# Tuning an antibody Fv against a glutaredoxin domain-containing protein

The target, a glutaredoxin domain-containing protein from Actinomycetota: MARDVVLYVEQPGSMEGTQTEEFLREMGVNFTIRNIADGDEKAVAELERLEASTTPVTVAGDEVIVGFDRERLEKLAKS

The starting Fv, heavy chain (HC) then light chain (LC): VH: QVQLQESGPGLVAPSQSLSITCTVSGFSLTGPFINWVRQPPGKGLEWLGMIDNDGYTAYNSALKSRLSISKDNSKSQVFLKMNSLHTDDTARYYCARQGIFKLGYWGQGTTVTVSS VL: DIVLTQSPASLSASVGETVTITCRASGNIGKYVAWYQQKQGKSPQLLVYYVSQRRDGVPSRFSGSGSGTQYSLKINSLQPDDFGSYYCQHQSDGITFGGGTKLEIK

A model of the two together, with the target as the first chain:
């Protein structure tokens, strides 16, 4: 089952951002990366509307996963 | 419907301890960080400290020895304790929800007066 | 430790004027910069975050800018509802506020 997955990061310099990206690739998830450090004003506004306090943030439909949460990311990959 | 509300003692004597409770609704404390900020009468905002989603705390270095922040996720409550009060600690005390970029939601604040 | 110095400390301006409030940092602070409005007797309210991004519902006459050590909030065409105090803020491991600017409309 395919769904639109977006990974919001602030790179370079985020260990959890790197861990999350690598894990999603390893699990075969198709996703788009949005890097707010690159002046992506739309991604910044999208993140502001989420109830998260930090990056990385993984979004798939209604699912919002903050940080490197292996258990939730694994469930996402298998759905 | 995100709301934060502070509840504190109002009047406290010098050298005593201050305890303030921030009760939150409309969100879970397992996600966002909670910060404490105070404002002395007629003066600016002063950050006191924060507690993150996992319970890690950070404090204003000038006040760190007197501050303790804790929370109870199941009760939707965050606690501020400040020891060894001085009259200079008279202020309005706020809790605020930290988003990625900002303090987006604030309580109305509770006034604490430190006076003998 | 980073210190944020706001200027001016107070300002009087007429409805319809344009004003600029500045926030100078003692070192480079990046993009985690926000601006708050506080009306008398109320809690602070977010206007601008990430240097220049307006919170939803904030009028476009408010704009933020800056980089490095100097940041500004500009208010075009002042309205009566704009009076109050304004604070800049930097966010890193902790939070630092500027000293504030009191804006009086007249």
């Amino acid at each position: 089952m395919a769904r639109d997955v977006v990974l919001y990061v602030e790179q370079p310099g985020s260990m959890e951002g790197t861990q999350t990206e690598e894990f999603l690739r390893e699990m075969g998830v198709n996703f788009t990366i949005r890097n707010i450090a690159d002046g992506d004003e739309k991604a910044v506004a999208e993140l502001e509307r989420l109830e998260a306090s930090t990056t990385p943030v993984t979004v798939a439909g209604d699912e919002v996963i903050v940080g490197f949460d292996r258990e939730r990311l694994e469930k996402l990959a298998k759905s | 419907q995100v709301q934060l509300q502070e509840s504190g003692p109002g009047l406290v004597a010098p050298s005593q301890s201050l305890s303030i409770t921030c009760t939150v609704s409309g969100f879970s404390l397992t996600g966002p960080f909670i910060n404490w900020v105070r404002q002395p009468p007629g003066k600016g905002l002063e950050w006191l400290g924060m507690i993150d989603n996992d319970g890690y705390t950070a404090y204003n270095s000038a006040l760190k020895s007197r501050l303790s922040i804790s929370k109870d996720n199941s009760k939707s409550q965050v606690f501020l304790k400040m020891n060894s009060l001085h009259t200079d600690d008279t202020a309005r005390y706020y809790c605020a929800r930290q988003g990625i970029f900002k303090l987006g939601y604030w309580g109305q604040g509770t006034t604490v007066t430190v006076s003998s | 430790d980073i210190v944020l110095t706001q200027s001016p400390a107070s300002l009087s301006a007429s409805v319809g004027e344009t004003v600029t409030i500045t926030c100078r940092a003692s070192g480079n602070i990046g993009k985690y910069v926000a601006w708050y409005q506080q009306k008398q007797g109320k809690s602070p309210q977010l206007l601008v975050y990430y240097v220049s991004q307006r919170r939803d519902g904030v009028p476009s006459r408010f704009s933020g800018s800056g980089s490095g050590t100097q940041y500004s909030l500009k208010i075009n065409s002042l309205q009566p509802d704009d009076f109050g105090s304004y604070y800049c803020q930097h966010q890193s491991d902790g939070i630092t506020f500027g000293g504030g600017t009191k804006l009086e409309i007249k």

The site combines an acidic helical face on the target, carrying E41, V44, L47 and E48, with loops around E10, I36 and E51 to T55. HC CDR-H3 lies against the helix and the A52 to T54 stretch, while LC CDR-L2 covers I36, E41 and V44. Antibody residues are marked HC or LC, and unmarked residues are the target's. Numbering is sequential along each chain, with no antibody scheme applied.

Every structure and outcome here comes from computation, and none from an assay. Each candidate is built on and compared with the reference, the best design so far.

## 1. LC positions 32 and 53

The substitutions are Y to F at LC position 32 and Q to L at LC position 53, and the predicted binding verdict is favorable. In CDR-L1, LC F32 gives up the tyrosine's hydrogen bond to target E10 but rests against both E10 and I36. In CDR-L2, LC L53 covers E41 and V44 as glutamine did. More nonpolar surface plausibly suits I36 and V44, though neither change is tested alone. This becomes the reference.

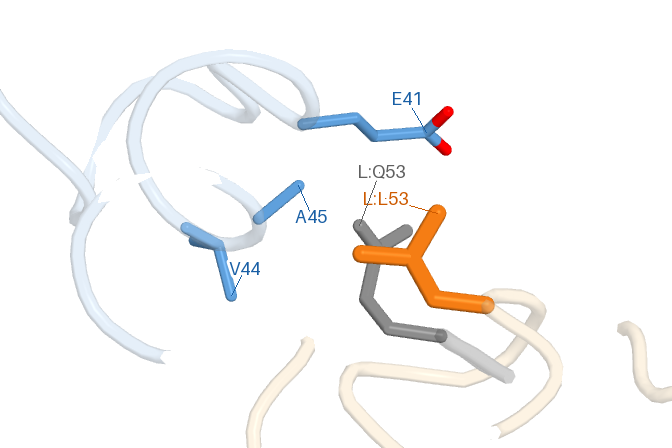
LC Q53L near E41, V44 and A45, with the old side chain gray, the new one orange and target residues blue. Only one of the repeated predictions is pictured each time, with dashes for its possible hydrogen bonds; the discussion ignores those that don't recur across predictions.

## 2. HC position 97

With R to H at HC position 97, we'd expect binding to be far weaker than the reference's. The CDR-H3 arginine forms a salt bridge with target E51, and the variant cannot be placed reliably. Histidine is shorter and mostly uncharged, so it probably cannot replace that pairing.

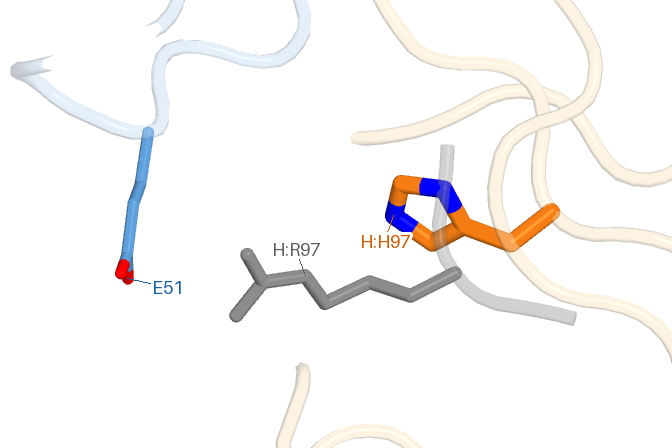
HC R97H beside target E51.

## 3. HC position 32, LC positions 32 and 49

Combining P to S at HC position 32, F to Y at LC position 32 and Y to I at LC position 49 gives a worse predicted binder. LC Y32 regains its hydrogen bond to target E10 but leaves I36. The framework's LC I49 only grazes V44 and E48, which the tyrosine covered, and HC S32 stays marginal. Thinner packing may be the cost.

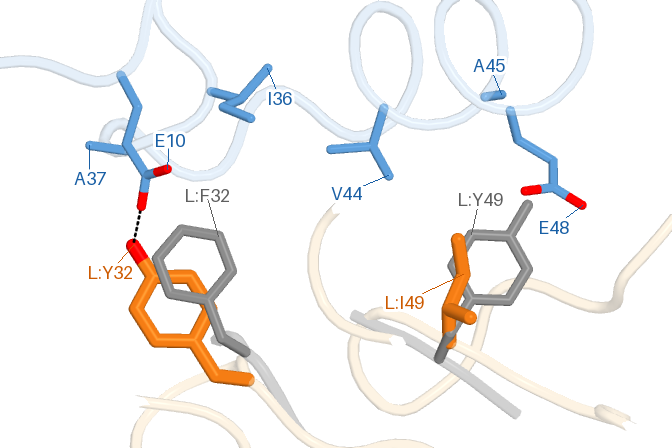
LC F32Y and Y49I with target E10, I36, V44 and E48.

## 4. HC position 100, LC position 31

With I to S at HC position 100 and K to Y at LC position 31, predicted binding strength shrinks sharply, and no dependable complex emerges. HC I100 nestles among target L47, A52, S53 and T54, a space that small, polar serine would probably underfill. LC K31's contact with G39 is also at stake.

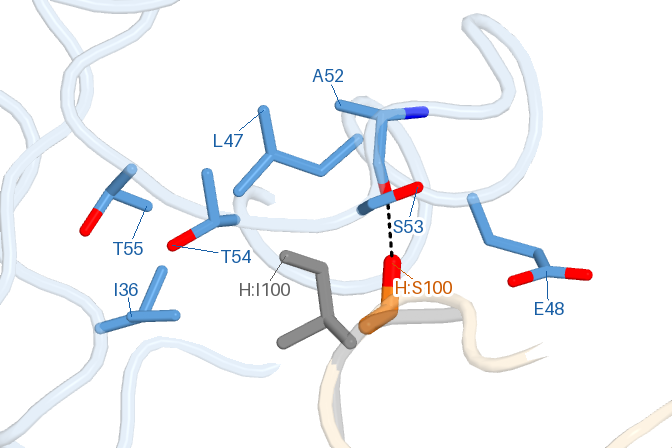
HC I100S among target L47, A52, S53 and T54.

## 5. HC positions 33 and 99

After F to L at HC position 33 and G to A at HC position 99, the modelled grip is much looser. In the reference, HC F33 of CDR-H1 lies against target S53 and T54, with a backbone hydrogen bond to S53, while HC G99 skims A52 and S53. Losing the flat ring may matter, but the variant's placement is too uncertain to tell.

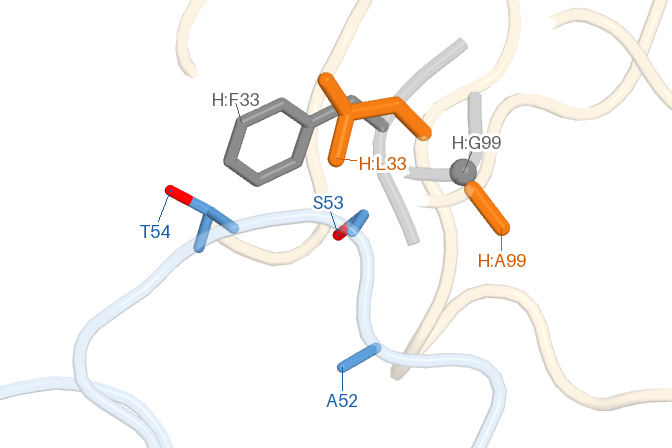
HC F33L and G99A near target A52, S53 and T54.

## 6. HC positions 98 and 100, LC position 52

For Q to I at HC position 98, I to Y at HC position 100 and S to D at LC position 52, the computed verdict is strongly unfavorable. No trustworthy pose results. HC Q98 hydrogen-bonds with target S53, and LC S52 with E41. Isoleucine has no polar side chain to offer, aspartate could repel E41, and tyrosine adds bulk near L47.

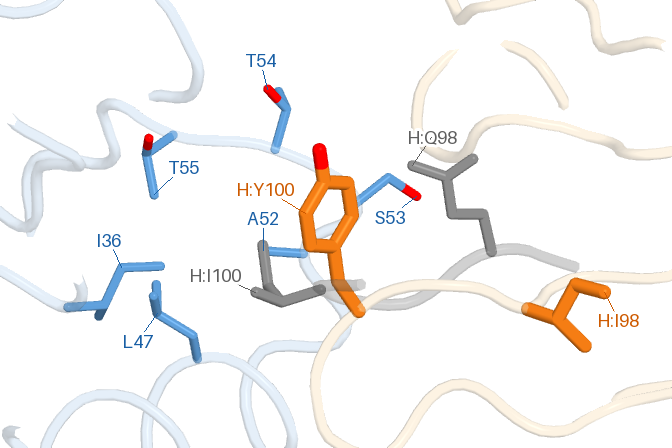
HC I100Y and Q98I, laid onto the earlier design's pose, near target L47, A52, S53 and T54.

## 7. HC positions 97, 99 and 100, LC position 49

This candidate takes R to Y at HC position 97, G to N at HC position 99, I to L at HC position 100 and Y to W at LC position 49. We'd expect much weaker binding. The salt bridge to target E51 vanishes, and HC L100 leaves L47 and shifts its backbone bond from A52 to S53. HC N99 makes only glancing contact, while LC W49 still covers V44 and E48, so the trouble probably lies in CDR-H3.

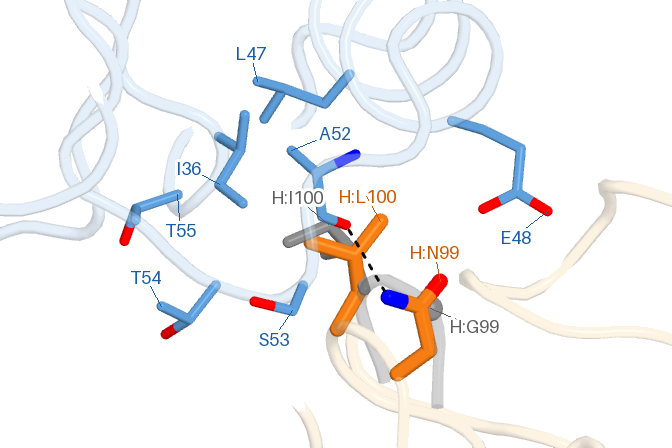
HC I100L and G99N near target L47, E48, A52, S53 and T54.

## 8. HC positions 32, 100 and 102, LC position 32

The HC takes P to S at position 32, I to S at position 100 and K to E at position 102, and the LC takes F to K at position 32. The result is a far worse predicted binder with no settled orientation. HC K102's salt bridge partner, target E48, would now face a like charge. The nonpolar side chains against L47 and I36 go too, so the cause cannot be singled out.

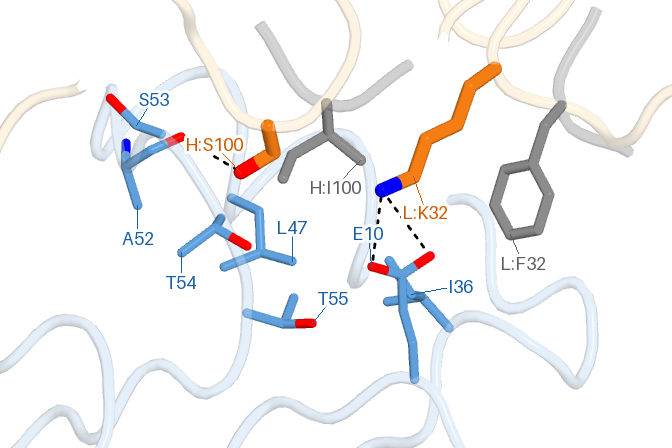
HC I100S and LC F32K with target E10, I36, L47 and T54.

## 9. LC positions 31, 32, 50 and 53

With LC substitutions K to Y at position 31, F to Y at position 32, Y to V at position 50 and L to Y at position 53, computed binding strength falls steeply. The variant finds no convincing fit. LC Y50 hydrogen-bonds to the target backbone at I36, G39 and D40 and lies against E41 and V44. Valine lacks both its hydroxyl and its reach, making this a likely contributor.

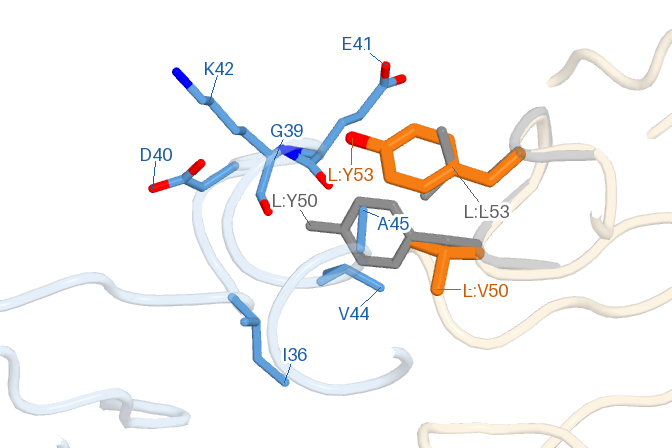
LC Y50V and L53Y, laid onto the earlier design's pose, near target I36, G39, D40, E41 and V44.

## 10. HC position 102

With K to H at HC position 102, the predicted grip is tighter than before. The salt bridge to target E48 becomes a hydrogen bond, so a full positive charge appears unnecessary here. A less flexible partner may suit E48, though the contacts alone do not explain the gain. The histidine is carried forward in the new reference.

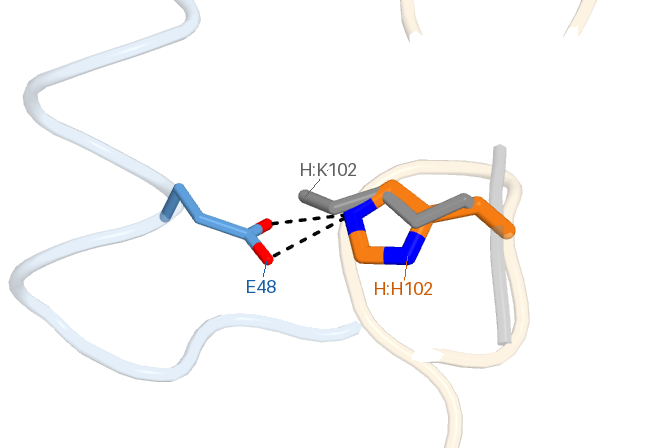
HC K102H beside target E48.

## 11. HC positions 99 and 101, LC positions 50 and 52

Looking at G to S at HC position 99, F to Y at HC position 101, Y to T at LC position 50 and S to H at LC position 52, the predicted verdict is heavily unfavorable. The complex is left unresolved. HC F101 touches target E10 in the reference, and LC S52 bonds to E41. Again LC Y50 is removed, and threonine is probably too short to reach its backbone partners.

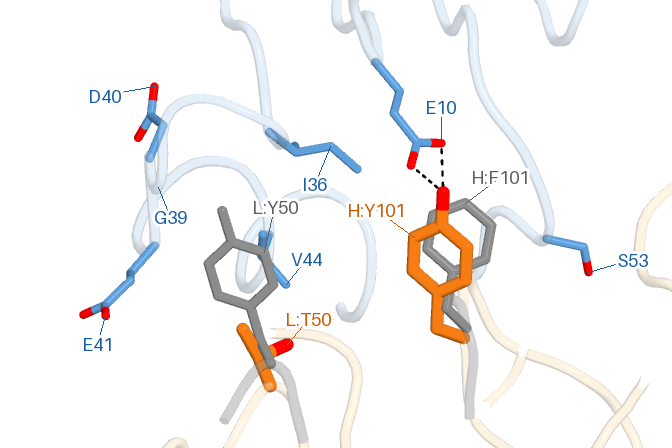
LC Y50T and HC F101Y with target E10, I36, G39, D40 and V44.

## 12. HC positions 32, 99 and 100, LC position 91

The HC takes P to M at position 32, G to S at position 99 and I to V at position 100, and the LC takes Q to R at position 91. We'd expect stronger binding. In CDR-L3, LC R91 forms a salt bridge with target E10, where glutamine had no lasting contact. HC M32 settles against E51 and S53, which proline only brushed. HC V100 keeps the backbone bond to A52 and trades L47 for T55, while HC S99 remains peripheral.

The added charge pair and packing plausibly outweigh the hydrogen bonds to S53 lost by HC F33 and HC Q98. All four substitutions enter the reference.

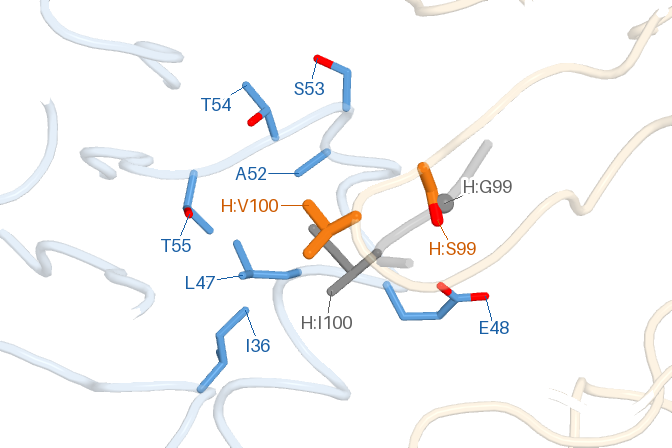
HC I100V and G99S near target L47, E48, A52, S53, T54 and T55.

## 13. HC positions 97 and 100

Pairing R to S at HC position 97 with V to Y at HC position 100 makes a much worse predicted binder. HC Y100 reaches further than valine, hydrogen-bonding to target E10 and touching I36 and L47. However, HC S97 loses the E51 salt bridge, and HC M32 leaves E51 and S53. The extra contacts seem unable to make up for the arginine, though the tyrosine may carry its own cost.

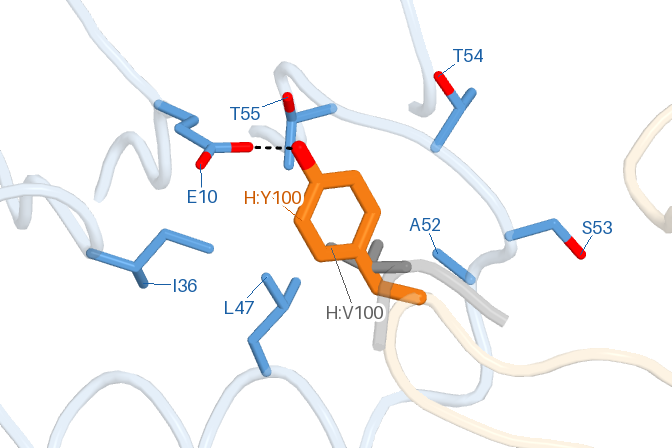
HC V100Y with target E10, I36, L47, T54 and T55.

## 14. HC position 101, LC position 49

With F to L at HC position 101 and Y to G at LC position 49, modelled binding strength drops greatly. HC F101 spans target I36, V44, L47 and E48, whereas leucine keeps only V44. LC G49 has no side chain to lay against E48, and HC H102 loses its bond there too. Together the changes probably leave the helix poorly covered.

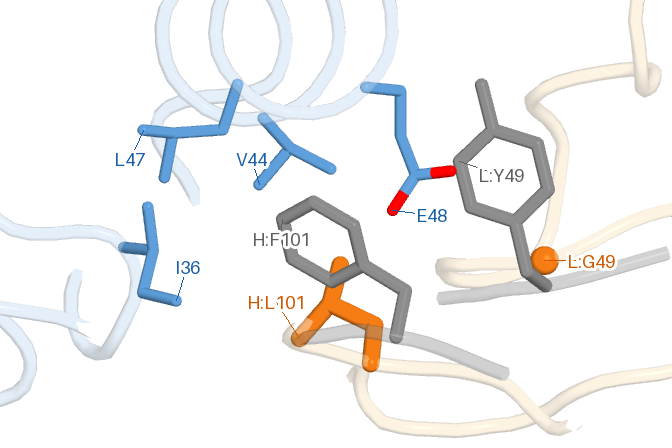
HC F101L and LC Y49G facing target I36, V44, L47 and E48.

## 15. HC position 101, LC positions 30 and 33

After F to T at HC position 101, G to K at LC position 30 and V to L at LC position 33, the computed grip is tighter. HC T101 merely brushes target V44, LC K30 grazes A37, and LC L33 stays off the target. The gain may be indirect: HC S99 now hydrogen-bonds to E48, and the backbones of HC F33 and HC Q98 bond to S53 again.

The ring at HC position 101 thus seems dispensable, which points toward LC G49 as a problem in candidate 14. This candidate becomes the reference.

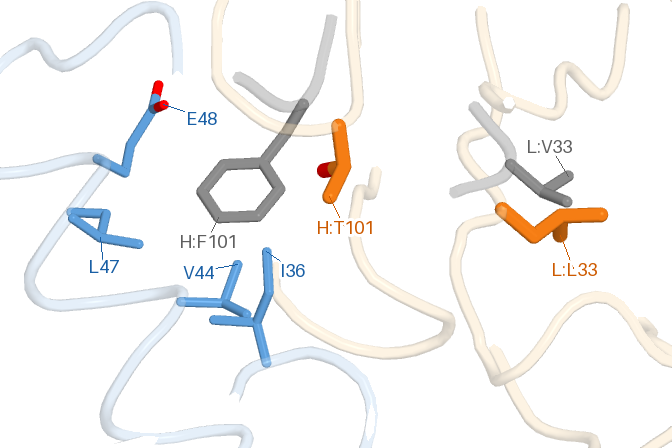
HC F101T and LC V33L, with target I36, V44, L47 and E48.

## 16. HC position 99, LC positions 32, 52 and 53

For S to K at HC position 99, with F to L at LC position 32, S to D at LC position 52 and L to Q at LC position 53, the predicted verdict is very unfavorable. HC K99 replaces a hydrogen bond with salt bridges to target E48 and E51. But LC D52 puts a negative charge beside E41, and LC L32 and LC Q53 loosen the packing around I36 and V44. These losses probably outweigh any benefit from the lysine.

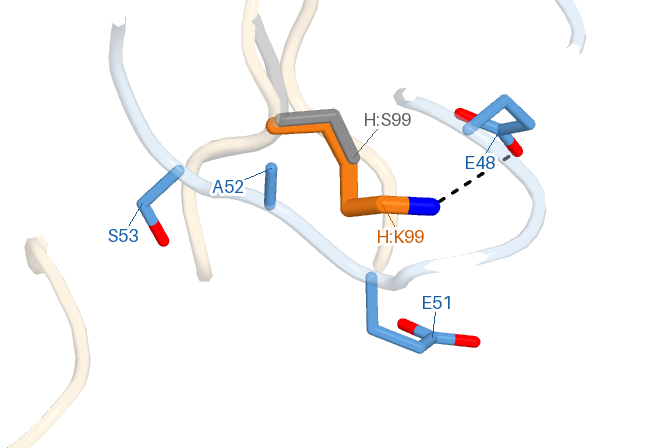
HC S99K near target E48, E51, A52 and S53.

## 17. HC positions 98, 99 and 100, LC position 52

With Q to Y at HC position 98, S to Y at HC position 99, V to S at HC position 100 and S to K at LC position 52, we'd expect far weaker binding. No credible arrangement is found. The original residues bond to target S53, E48, A52 and E41, respectively. The tyrosines may crowd CDR-H3, while serine again removes nonpolar surface beside L47.

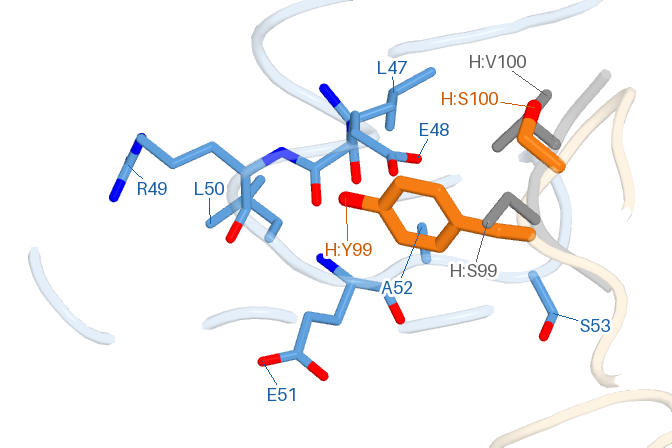
HC S99Y and V100S, laid onto the earlier design's pose, near target L47, E48, A52 and S53.

## 18. LC position 53

L to Y at LC position 53 yields a worse predicted binder. Leucine rests on target E41, V44 and A45, but tyrosine keeps only A45. The longer, rigid ring apparently fits this patch of helix less well, and the reference stands.

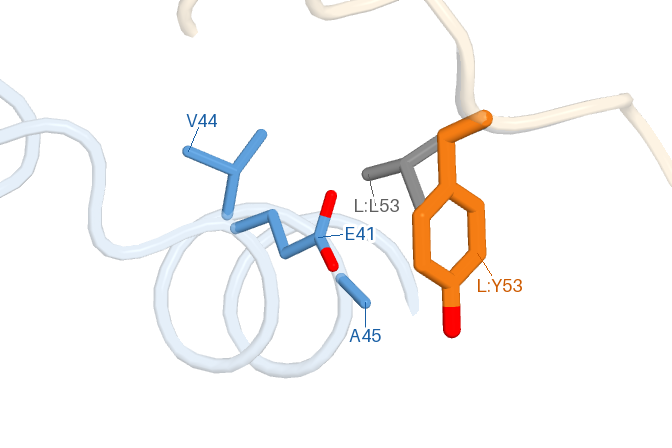
LC L53Y against target E41, V44 and A45.

## The best design

Candidate 15 is the best overall, with a confidently modelled interface and far better predicted binding than the start. It carries HC M32, S99, V100, T101 and H102, and LC K30, F32, L33, L53 and R91.

Its sequences: VH: QVQLQESGPGLVAPSQSLSITCTVSGFSLTGMFINWVRQPPGKGLEWLGMIDNDGYTAYNSALKSRLSISKDNSKSQVFLKMNSLHTDDTARYYCARQSVTHLGYWGQGTTVTVSS VL: DIVLTQSPASLSASVGETVTITCRASGNIKKFLAWYQQKQGKSPQLLVYYVSLRRDGVPSRFSGSGSGTQYSLKINSLQPDDFGSYYCQHRSDGITFGGGTKLEIK

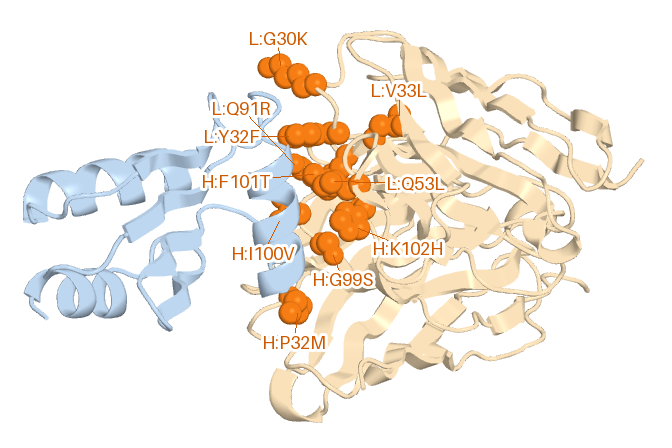
The whole final complex, with the target pale blue, the Fv pale orange and side chains that differ from the start as orange spheres.

## What this target wants

The predictions favor a suitable partner for each glutamate: HC R97 for target E51, LC R91 for E10, and hydrogen bonds from HC S99 and HC H102 to E48 and from LC S52 to E41. They also favor a branched nonpolar residue, valine or isoleucine, at HC position 100, where the backbone pairs with A52. Nearby, HC F33 and HC Q98 hold S53, and HC M32 lies against E51.

On the LC, the favored arrangement is F32 against target I36, Y49 and L53 over V44, and Y50 bonding to the backbone at I36, G39 and D40.

The predictions argue against replacing HC R97 or putting tyrosine at LC position 53, each tested alone. Evidence from combined substitutions also discourages serine at HC position 100, smaller residues at LC positions 49 and 50, and acidic side chains facing target E41 or E48.